# Fitting a minibinder to Mytilus DUSP3

The binder covers a patch of Mytilus DUSP3 where helices, strands and glycine-rich loops meet. This surface offers hydrophobic isoleucines, several lysines, an aspartate, an asparagine and backbone groups open to hydrogen bonding.

Target sequence: MDYDNDLFLSVSSHLKDRDSEAKMTHCTEVYPDLFVGTDMQSENKKELIIMGITDVISFDVHYLSTNFYRDSGINYHPVDISDEAEPTRNYLPLFLETADLIDRIIRKGGKAFLFCNAGYRKAPAVAIAYLMSKRRMTLTEASIQIAKIRRILPHDGLIKQLCVLNRKLYGV

The starting design is a helical minibinder of 66 residues: VKESDFSPLAQVAAALARQYLPPEEYEQVRERLVQIAADVEESEEDSEVALRIVLHHTAFLIREAQ

Predicted structure:
Amino acid sequence: MDYDNDLFLSVSSHLKDRDSEAKMTHCTEVYPDLFVGTDMQSENKKELIIMGITDVISFDVHYLSTNFYRDSGINYHPVDISDEAEPTRNYLPLFLETADLIDRIIRKGGKAFLFCNAGYRKAPAVAIAYLMSKRRMTLTEASIQIAKIRRILPHDGLIKQLCVLNRKLYGV
Amino acid sequence: VKESDFSPLAQVAAALARQYLPPEEYEQVRERLVQIAADVEESEEDSEVALRIVLHHTAFLIREAQ
């Protein structure tokens, strides 16, 4: 993969340092109208409605049935991403496609709730990709902003692919 | 279910949706609006917050249908 190894080491290091802090806050809304959470939170339809969530994007695609939200006001979007130490699949198209989806949701006045098992690896990685591609943030800026308010540590494979995205978007 | 049986919040949502959507599209969102209102009413939110939440979802469903 074509990425800056110094960027990868820098991002991995600051996320690991932040992850080891005992007093880290855990906010669900990581950017205006963009939420990151857990599979358990995705089950609570009433709370999602109260939060104003209009769309749920799942990275734990087998956790809920595809019709779990059909009797509610929430749209459901499963997106299959693996979080692995070495990438066996190019996820850049999925990062960009999901970022486009999030952007469309928010531009219509909706709110997007992204979830995986603990909201720790997959969902944060895609939230970072959205900030990079739609909010003009570098990987460093986006990862620092989210890590200030939520404990996150995507696996090395996802971080490396975010570094590739950073080079694609910003030349570094 | 008849609209006269809707809760007050559901009636507000329905009236707004009918103003902006043709009848066929309104019928496609009708049950979702009723469920949203019910969820908000069960939440114990105060009336101003409850209305704001219902209107937020109603406006989104209208924009999505257009």

Every structure and outcome here is a computed view of the interface, and none comes from an experiment. All substitutions are in the binder and are made on the best design so far, initially the starting design.

## E45I and R63E

Problem. The binder's loop residue E45 touches target I50, and R63 in helix 3 hydrogen-bonds to the backbone of target K108. Which is predicted to bind more tightly, the E45I/R63E design or the starting design?

Solution. The starting design, by far. The new one cannot be placed reliably on the target. Glutamate beside a lysine sounds attractive, but it may meet an unfavorable backbone oxygen instead. E45I could also contribute.

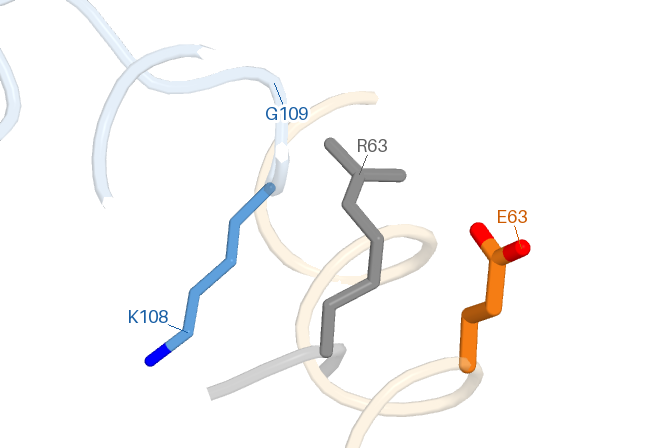
R63E is overlaid on the earlier pose, with the old side chain gray, the new one orange and target K108 and G109 blue. Each close-up shows one of several predicted models, with close polar atoms joined by dashes; the text follows the consensus of the predictions, so the two can differ.

## I53V and E64F

Problem. In binder helix 3, I53 rests against target I50, while E64 hydrogen-bonds to target N75 near the like charge of target D55. Is I53V with E64F neutral for binding?

Solution. No, it is predicted to be very detrimental, and no dependable complex emerges. Valine may leave a hydrophobic gap, and phenylalanine brings bulk that cannot keep the hydrogen bond.

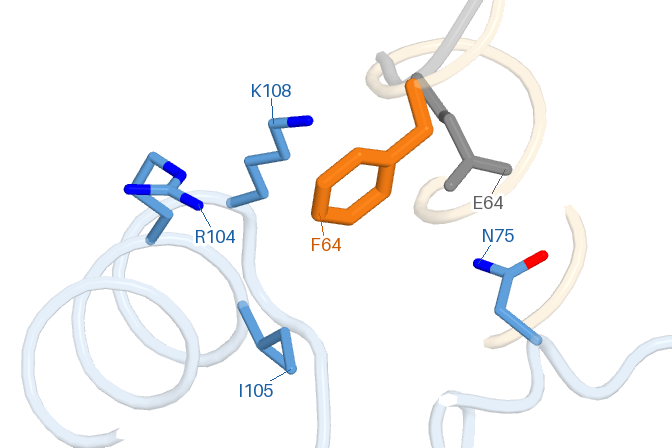
E64F is overlaid on the earlier pose near target N75, R104, I105 and K108.

## R32N and F60L

Problem. R32 in binder helix 2 hydrogen-bonds to the target's N75 and S72 backbone. F60 in helix 3 lies against target T54, K108 and G110. Does R32N with F60L give a stronger binder, a weaker binder or no change?

Solution. A much weaker predicted binder, with an uncertain position. Asparagine probably lacks arginine's reach, and leucine may cover less surface than the flat ring.

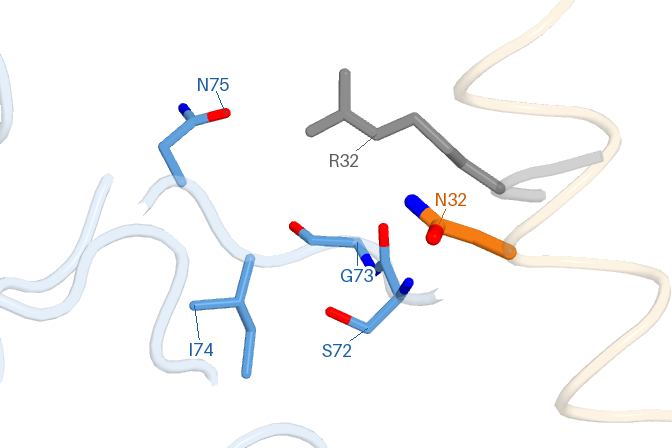
R32N is overlaid on the earlier pose beside target S72 through N75.

## H57R and F60E

Problem. H57 in binder helix 3 hydrogen-bonds to the backbone of target I49, a turn away from F60's contact with target T54. Which binds more tightly, the H57R/F60E design or the best design so far?

Solution. The prediction strongly favors the best design so far and finds no convincing fit for the new one. Arginine may be too long here, and glutamate puts a charge where a nonpolar ring sat.

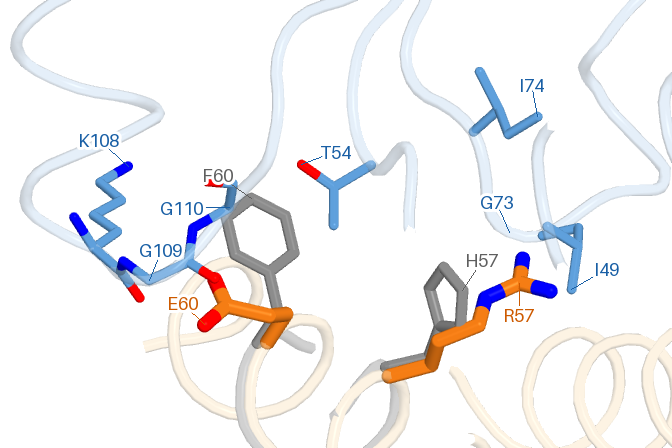
H57R and F60E are overlaid on the earlier pose near target I49, T54 and K108.

## R32H and D39R

Problem. Along binder helix 2, R32 reaches target S72, G73 and N75, and D39 touches target K46. Is R32H with D39R a neutral change?

Solution. No, computed binding falls sharply and the arrangement becomes unclear. Histidine may fall short of R32's partners, while the new arginine could repel target K46.

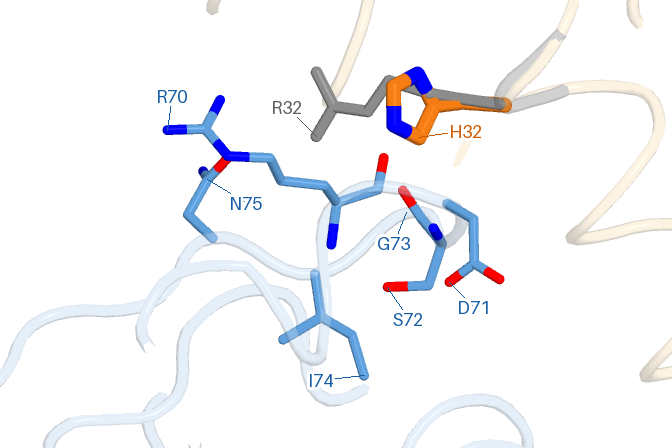
R32H is overlaid on the earlier pose alongside target R70 through N75.

## F60H and R63W

Problem. Binder F60 covers target T54, K108 and G110, and binder R63 bonds to that lysine's backbone. Where does F60H with R63W belong: stronger, weaker or unchanged?

Solution. Weaker, as modelled. H60 keeps only the contact with target T54, and W63 merely grazes target K108. Binder R32 also loses its hydrogen bonds to target S72 and N75, suggesting that a poor fit on one helix can disturb its neighbor.

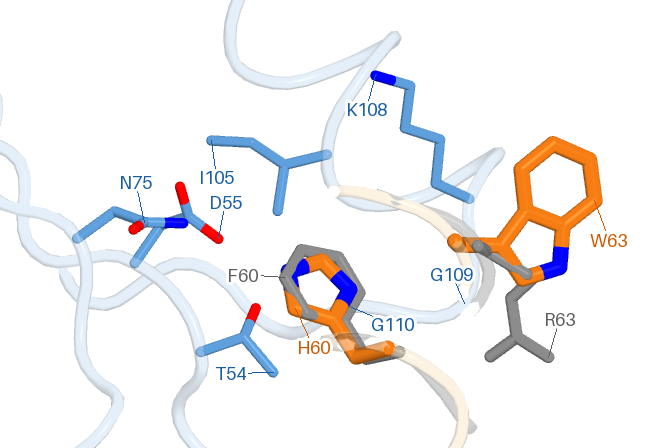
F60H and R63W appear with target T54, D55, K108 and G110.

## D39E and E64Q

Problem. Binder D39 touches target K46, and binder E64 bonds to target N75 near the acidic target D55. Which binds more tightly, the D39E/E64Q design or the best design so far?

Solution. The best design so far is predicted to. Yet E39 still touches target K46, and Q64 keeps the hydrogen bond while shedding the like charge. The contacts do not explain the loss.

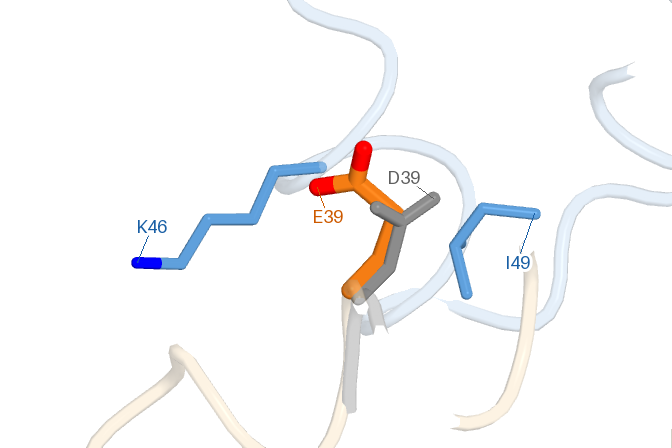
D39E is shown beside target K46 and I49.

## D39V and R63Y

Problem. Binder D39 and R63 meet target K46 and K108 respectively. Is removing both binder charges with D39V and R63Y neutral?

Solution. Yes, predicted binding is about the same, and the starting design is kept. V39 touches target I49 as well as K46, while Y63 leans on target K108 without the hydrogen bond. Binder R32 loses its bond to target S72, and binder I36 its contact with target G73. The added hydrophobic contact may offset these losses.

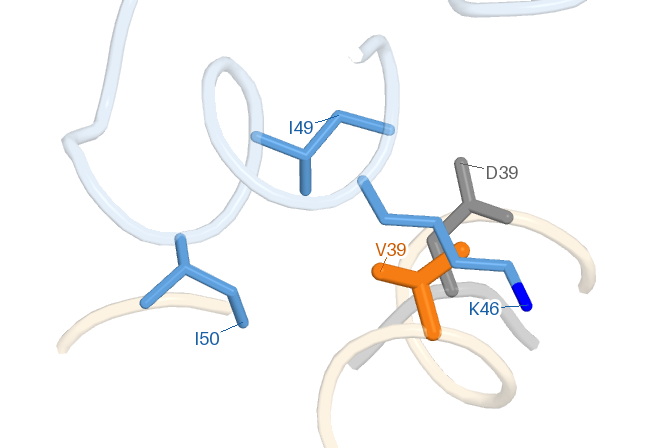
D39V appears with target K46, I49 and I50.

## E42R and F60S

Problem. E42 in binder helix 2 forms a salt bridge with target K46, and F60 spans target T54, K108 and G110. Does E42R with F60S strengthen binding, weaken it or leave it alone?

Solution. It greatly weakens predicted binding, leaving no trustworthy placement. Arginine probably repels the lysine, and little serine is unlikely to fill the ring's space.

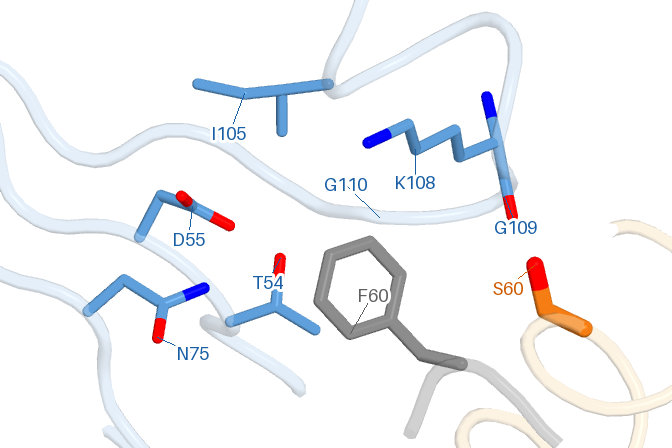
F60S is overlaid on the earlier pose near target T54, D55, K108 and G110.

## V40A and I53K

Problem. From binder helices 2 and 3, V40 and I53 both press against target I50. Which holds the target more tightly, the V40A/I53K design or the best design so far?

Solution. The best design so far, by a wide computed margin. The new complex is poorly defined. Shrinking one side chain and charging the other likely spoils the hydrophobic cover around target I50.

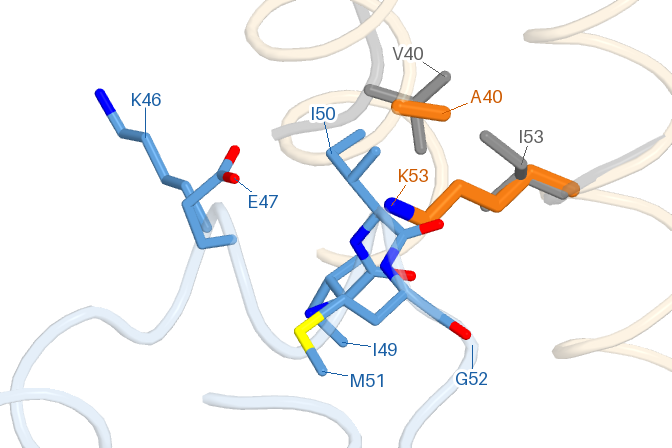
V40A and I53K are overlaid on the earlier pose around target I49, I50 and G52.

## R32L and H57F

Problem. Binder R32 and H57 hydrogen-bond to the target backbone at S72 and I49 respectively. Is R32L with H57F neutral for binding?

Solution. No, it is expected to do great harm, and the binder finds no settled position. Neither new side chain can form those hydrogen bonds, so polar target groups may be covered without a partner.

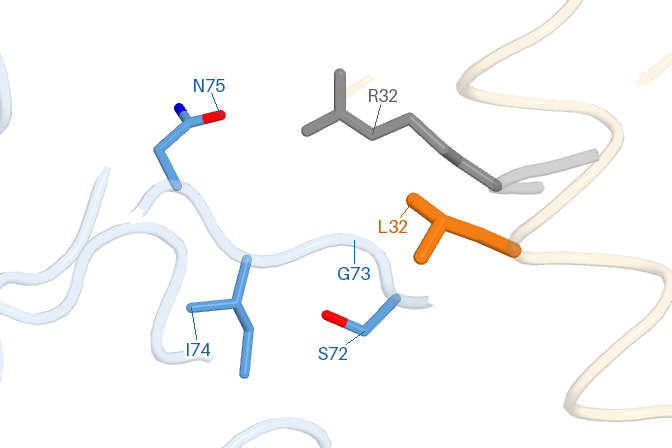
R32L is overlaid on the earlier pose next to target S72 through N75.

## E42M and H57N

Problem. Binder E42 pairs with target K46, while binder H57 fits against target I49 and G52. Is the E42M/H57N design stronger, weaker or unchanged?

Solution. Far weaker in the prediction, with no reliable contacts to inspect. Methionine offers the lysine no polar partner, and asparagine, though polar, may not match histidine's reach and shape.

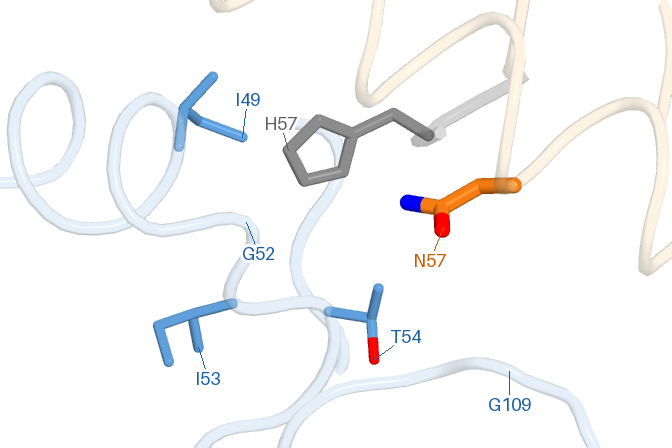
H57N is overlaid on the earlier pose near target I49, G52 and T54.

## E42Q and E64Q

Problem. Binder E42 makes the salt bridge to target K46, and binder E64 bonds to target N75 close to target D55. Which binds more tightly, the E42Q/E64Q design or the best design so far?

Solution. The E42Q/E64Q design is predicted to, and it becomes the best design so far. Q42 hydrogen-bonds to target K46, and Q64 keeps the bond to target N75. Relief of repulsion from target D55 is plausible, but E64Q also appears in the weaker D39E design, so its companion matters. Neither glutamine can take sole credit.

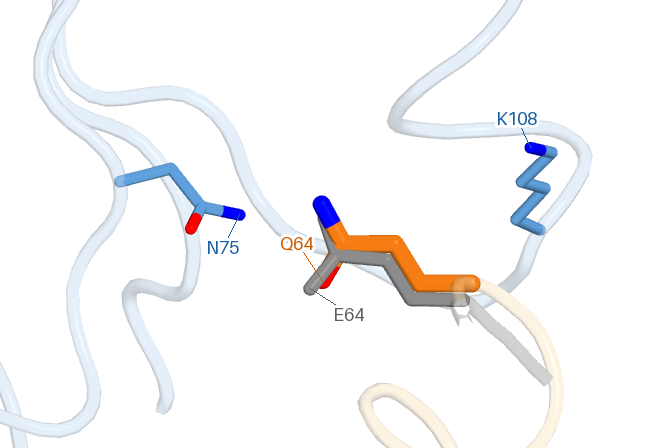
E64Q is shown with target N75 and K108.

## V40P and I62L

Problem. V40 in binder helix 2 touches target I50, whereas I62 in helix 3 has no consistent target partner. Is adding V40P and I62L neutral?

Solution. No, predicted binding drops steeply and the complex is uncertain. Proline lacks the backbone NH that a helix uses for hydrogen bonding, making it the likelier cause, although I62L is not tested alone.

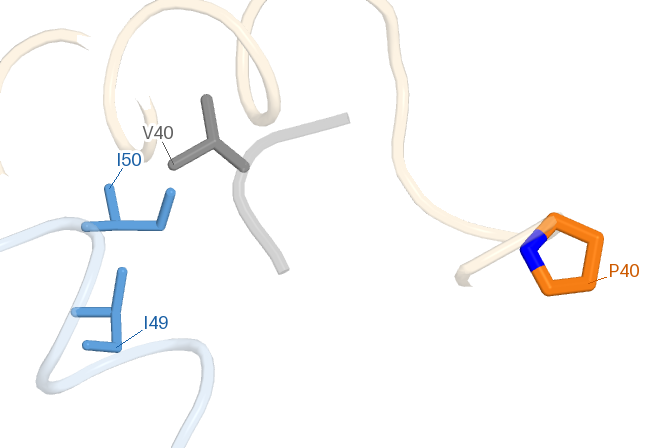
V40P is overlaid on the earlier pose beside target I49 and I50.

## R32N and E45K

Problem. Binder R32 still bonds to target S72 and N75, and E45 in the binder's loop touches target I50. How should R32N with E45K be sorted: stronger, weaker or no change?

Solution. Much weaker, as computed, with no clear binding position. The shorter residue 32 again probably misses its partners, and a new lysine may be unwelcome on this lysine-bearing surface.

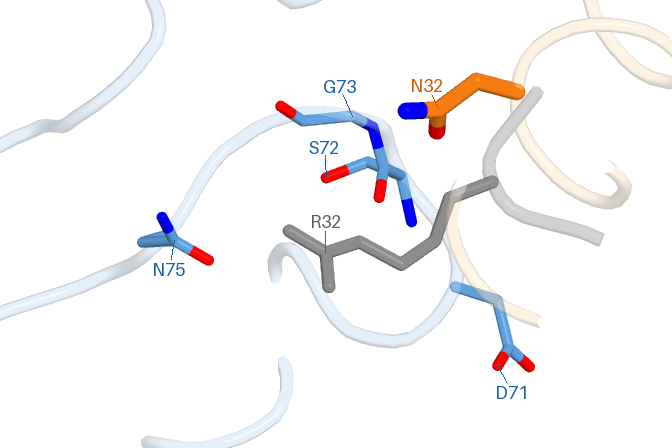
R32N is overlaid on the earlier pose near target D71, S72, G73 and N75.

## E31R and S43M

Problem. E31 in binder helix 2 only brushes target D71, and loop residue S43 sits against target I50. Which binds more tightly, the E31R/S43M design or the best design so far?

Solution. The best design so far leads by a large predicted margin, and the new one has no credible placement. Arginine near aspartate and methionine near isoleucine both look sensible, so the cause is unclear. Methionine may crowd the loop.

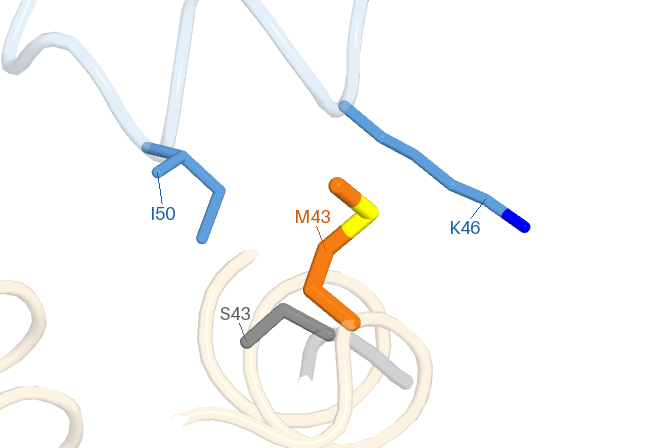
S43M appears beside target K46 and I50.

## F60Y and Q64E

Problem. Binder F60 contacts target T54, K108 and G110, and binder Q64 bonds to target N75. F60Y adds a hydroxyl, and Q64E restores the original glutamate. Is the pair neutral?

Solution. No, it is predicted to be beneficial and is carried forward, along with E42Q. Y60 retains the ring's contacts, adds target D55 and G109, and hydrogen-bonds to that aspartate. E64 keeps the bond to target N75 but brings back the like charge. The tyrosine's added interactions probably outweigh any repulsion, though the two substitutions are not separated.

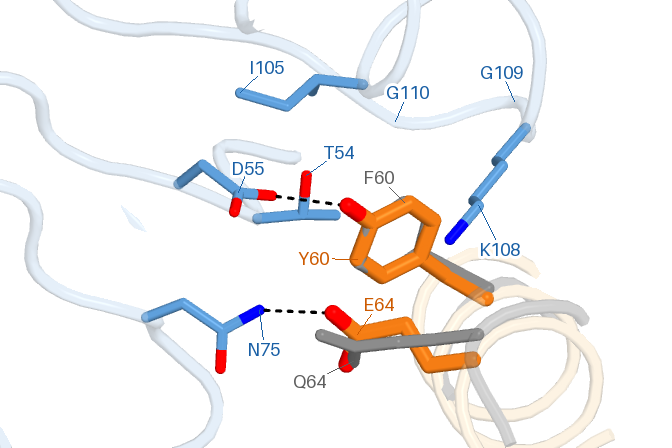
F60Y and Q64E appear among target T54, D55, N75, K108 and G109.

## D39A and Y60I

Problem. Binder D39 now touches target K46 and I49, and binder Y60 bonds to target D55 while covering its surroundings. Does D39A with Y60I make a stronger binder, a weaker one or no difference?

Solution. A far weaker predicted binder, whose location is unresolved. Isoleucine has neither the ring nor the hydroxyl, which likely matters, and alanine may give up contact on helix 2.

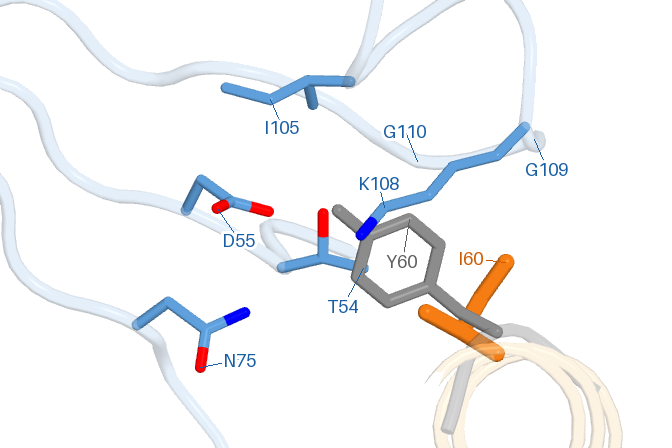
Y60I is shown with target T54, D55, K108 and G110.

## D39N and A59G

Problem. Binder D39 rests against target K46 and I49, while A59 in helix 3 makes no lasting target contact. Which binds more tightly, the D39N/A59G design or the best design so far?

Solution. The best design so far has the tighter modelled binding. N39 hydrogen-bonds to target K46 but loses target I49, and the binder sits differently. Glycine may loosen helix 3, so even a residue without target contacts could matter.

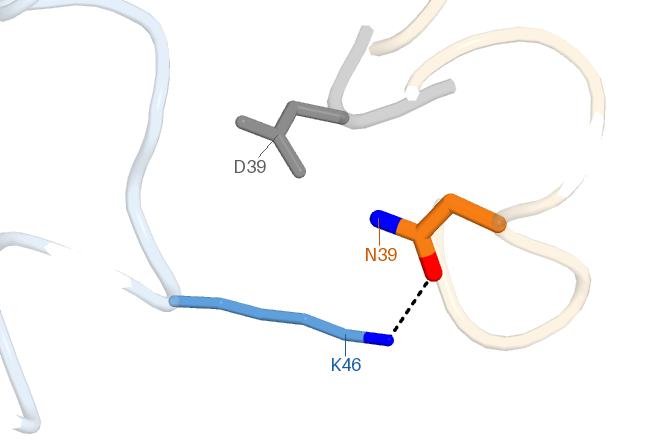
D39N is shown near target K46, with the old binder overlaid on the new pose.

## The design with E42Q and F60Y

The best design overall has this sequence: VKESDFSPLAQVAAALARQYLPPEEYEQVRERLVQIAADVEQSEEDSEVALRIVLHHTAYLIREAQ

It differs from the start only by E42Q and F60Y, since position 64 returns to glutamate. Its predicted binding is far better than the starting design's, and its interface is modelled with confidence.

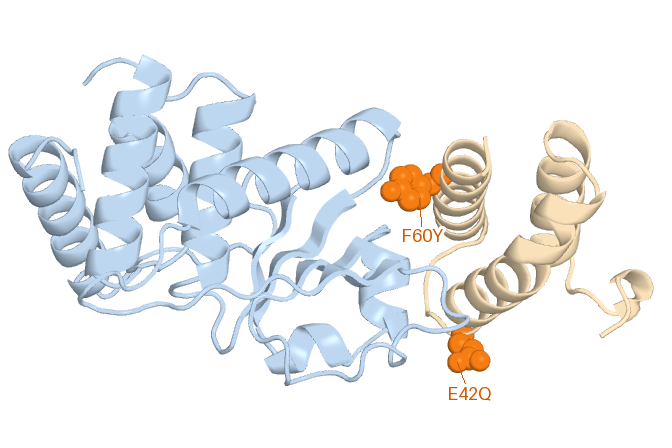
The final complex shows the target in pale blue and the binder in pale orange, with Q42 and Y60 as orange spheres.

## What this target wants from a binder

Because the substitutions come in pairs, preferences at single positions are inferences. The predictions favor a large aromatic ring at binder position 60, preferably tyrosine, covering target T54 and K108 through G110 and bonding to target D55. They also favor hydrophobic I36, V40 and I53 around target I49 and I50, with binder S43 and E45 alongside.

The favored polar contacts run from binder R32 to target S72 and N75, and from binder H56 and H57 to the target backbone at G52 and I49. Binder I36 and H56 are never varied, so their roles rest on contacts alone. Binder Q42 and E64 supply hydrogen bonds to target K46 and N75, and the like charge near target D55 is tolerated. Binder D39 and R63 allow some latitude, since valine and tyrosine together replace them at no evident cost.

The predictions argue against shortening R32, replacing H57, or putting a smaller or nonaromatic residue at position 60. They also disfavor positive charge at binder positions 39, 42, 45 and 53, and proline or glycine within the contacting helices.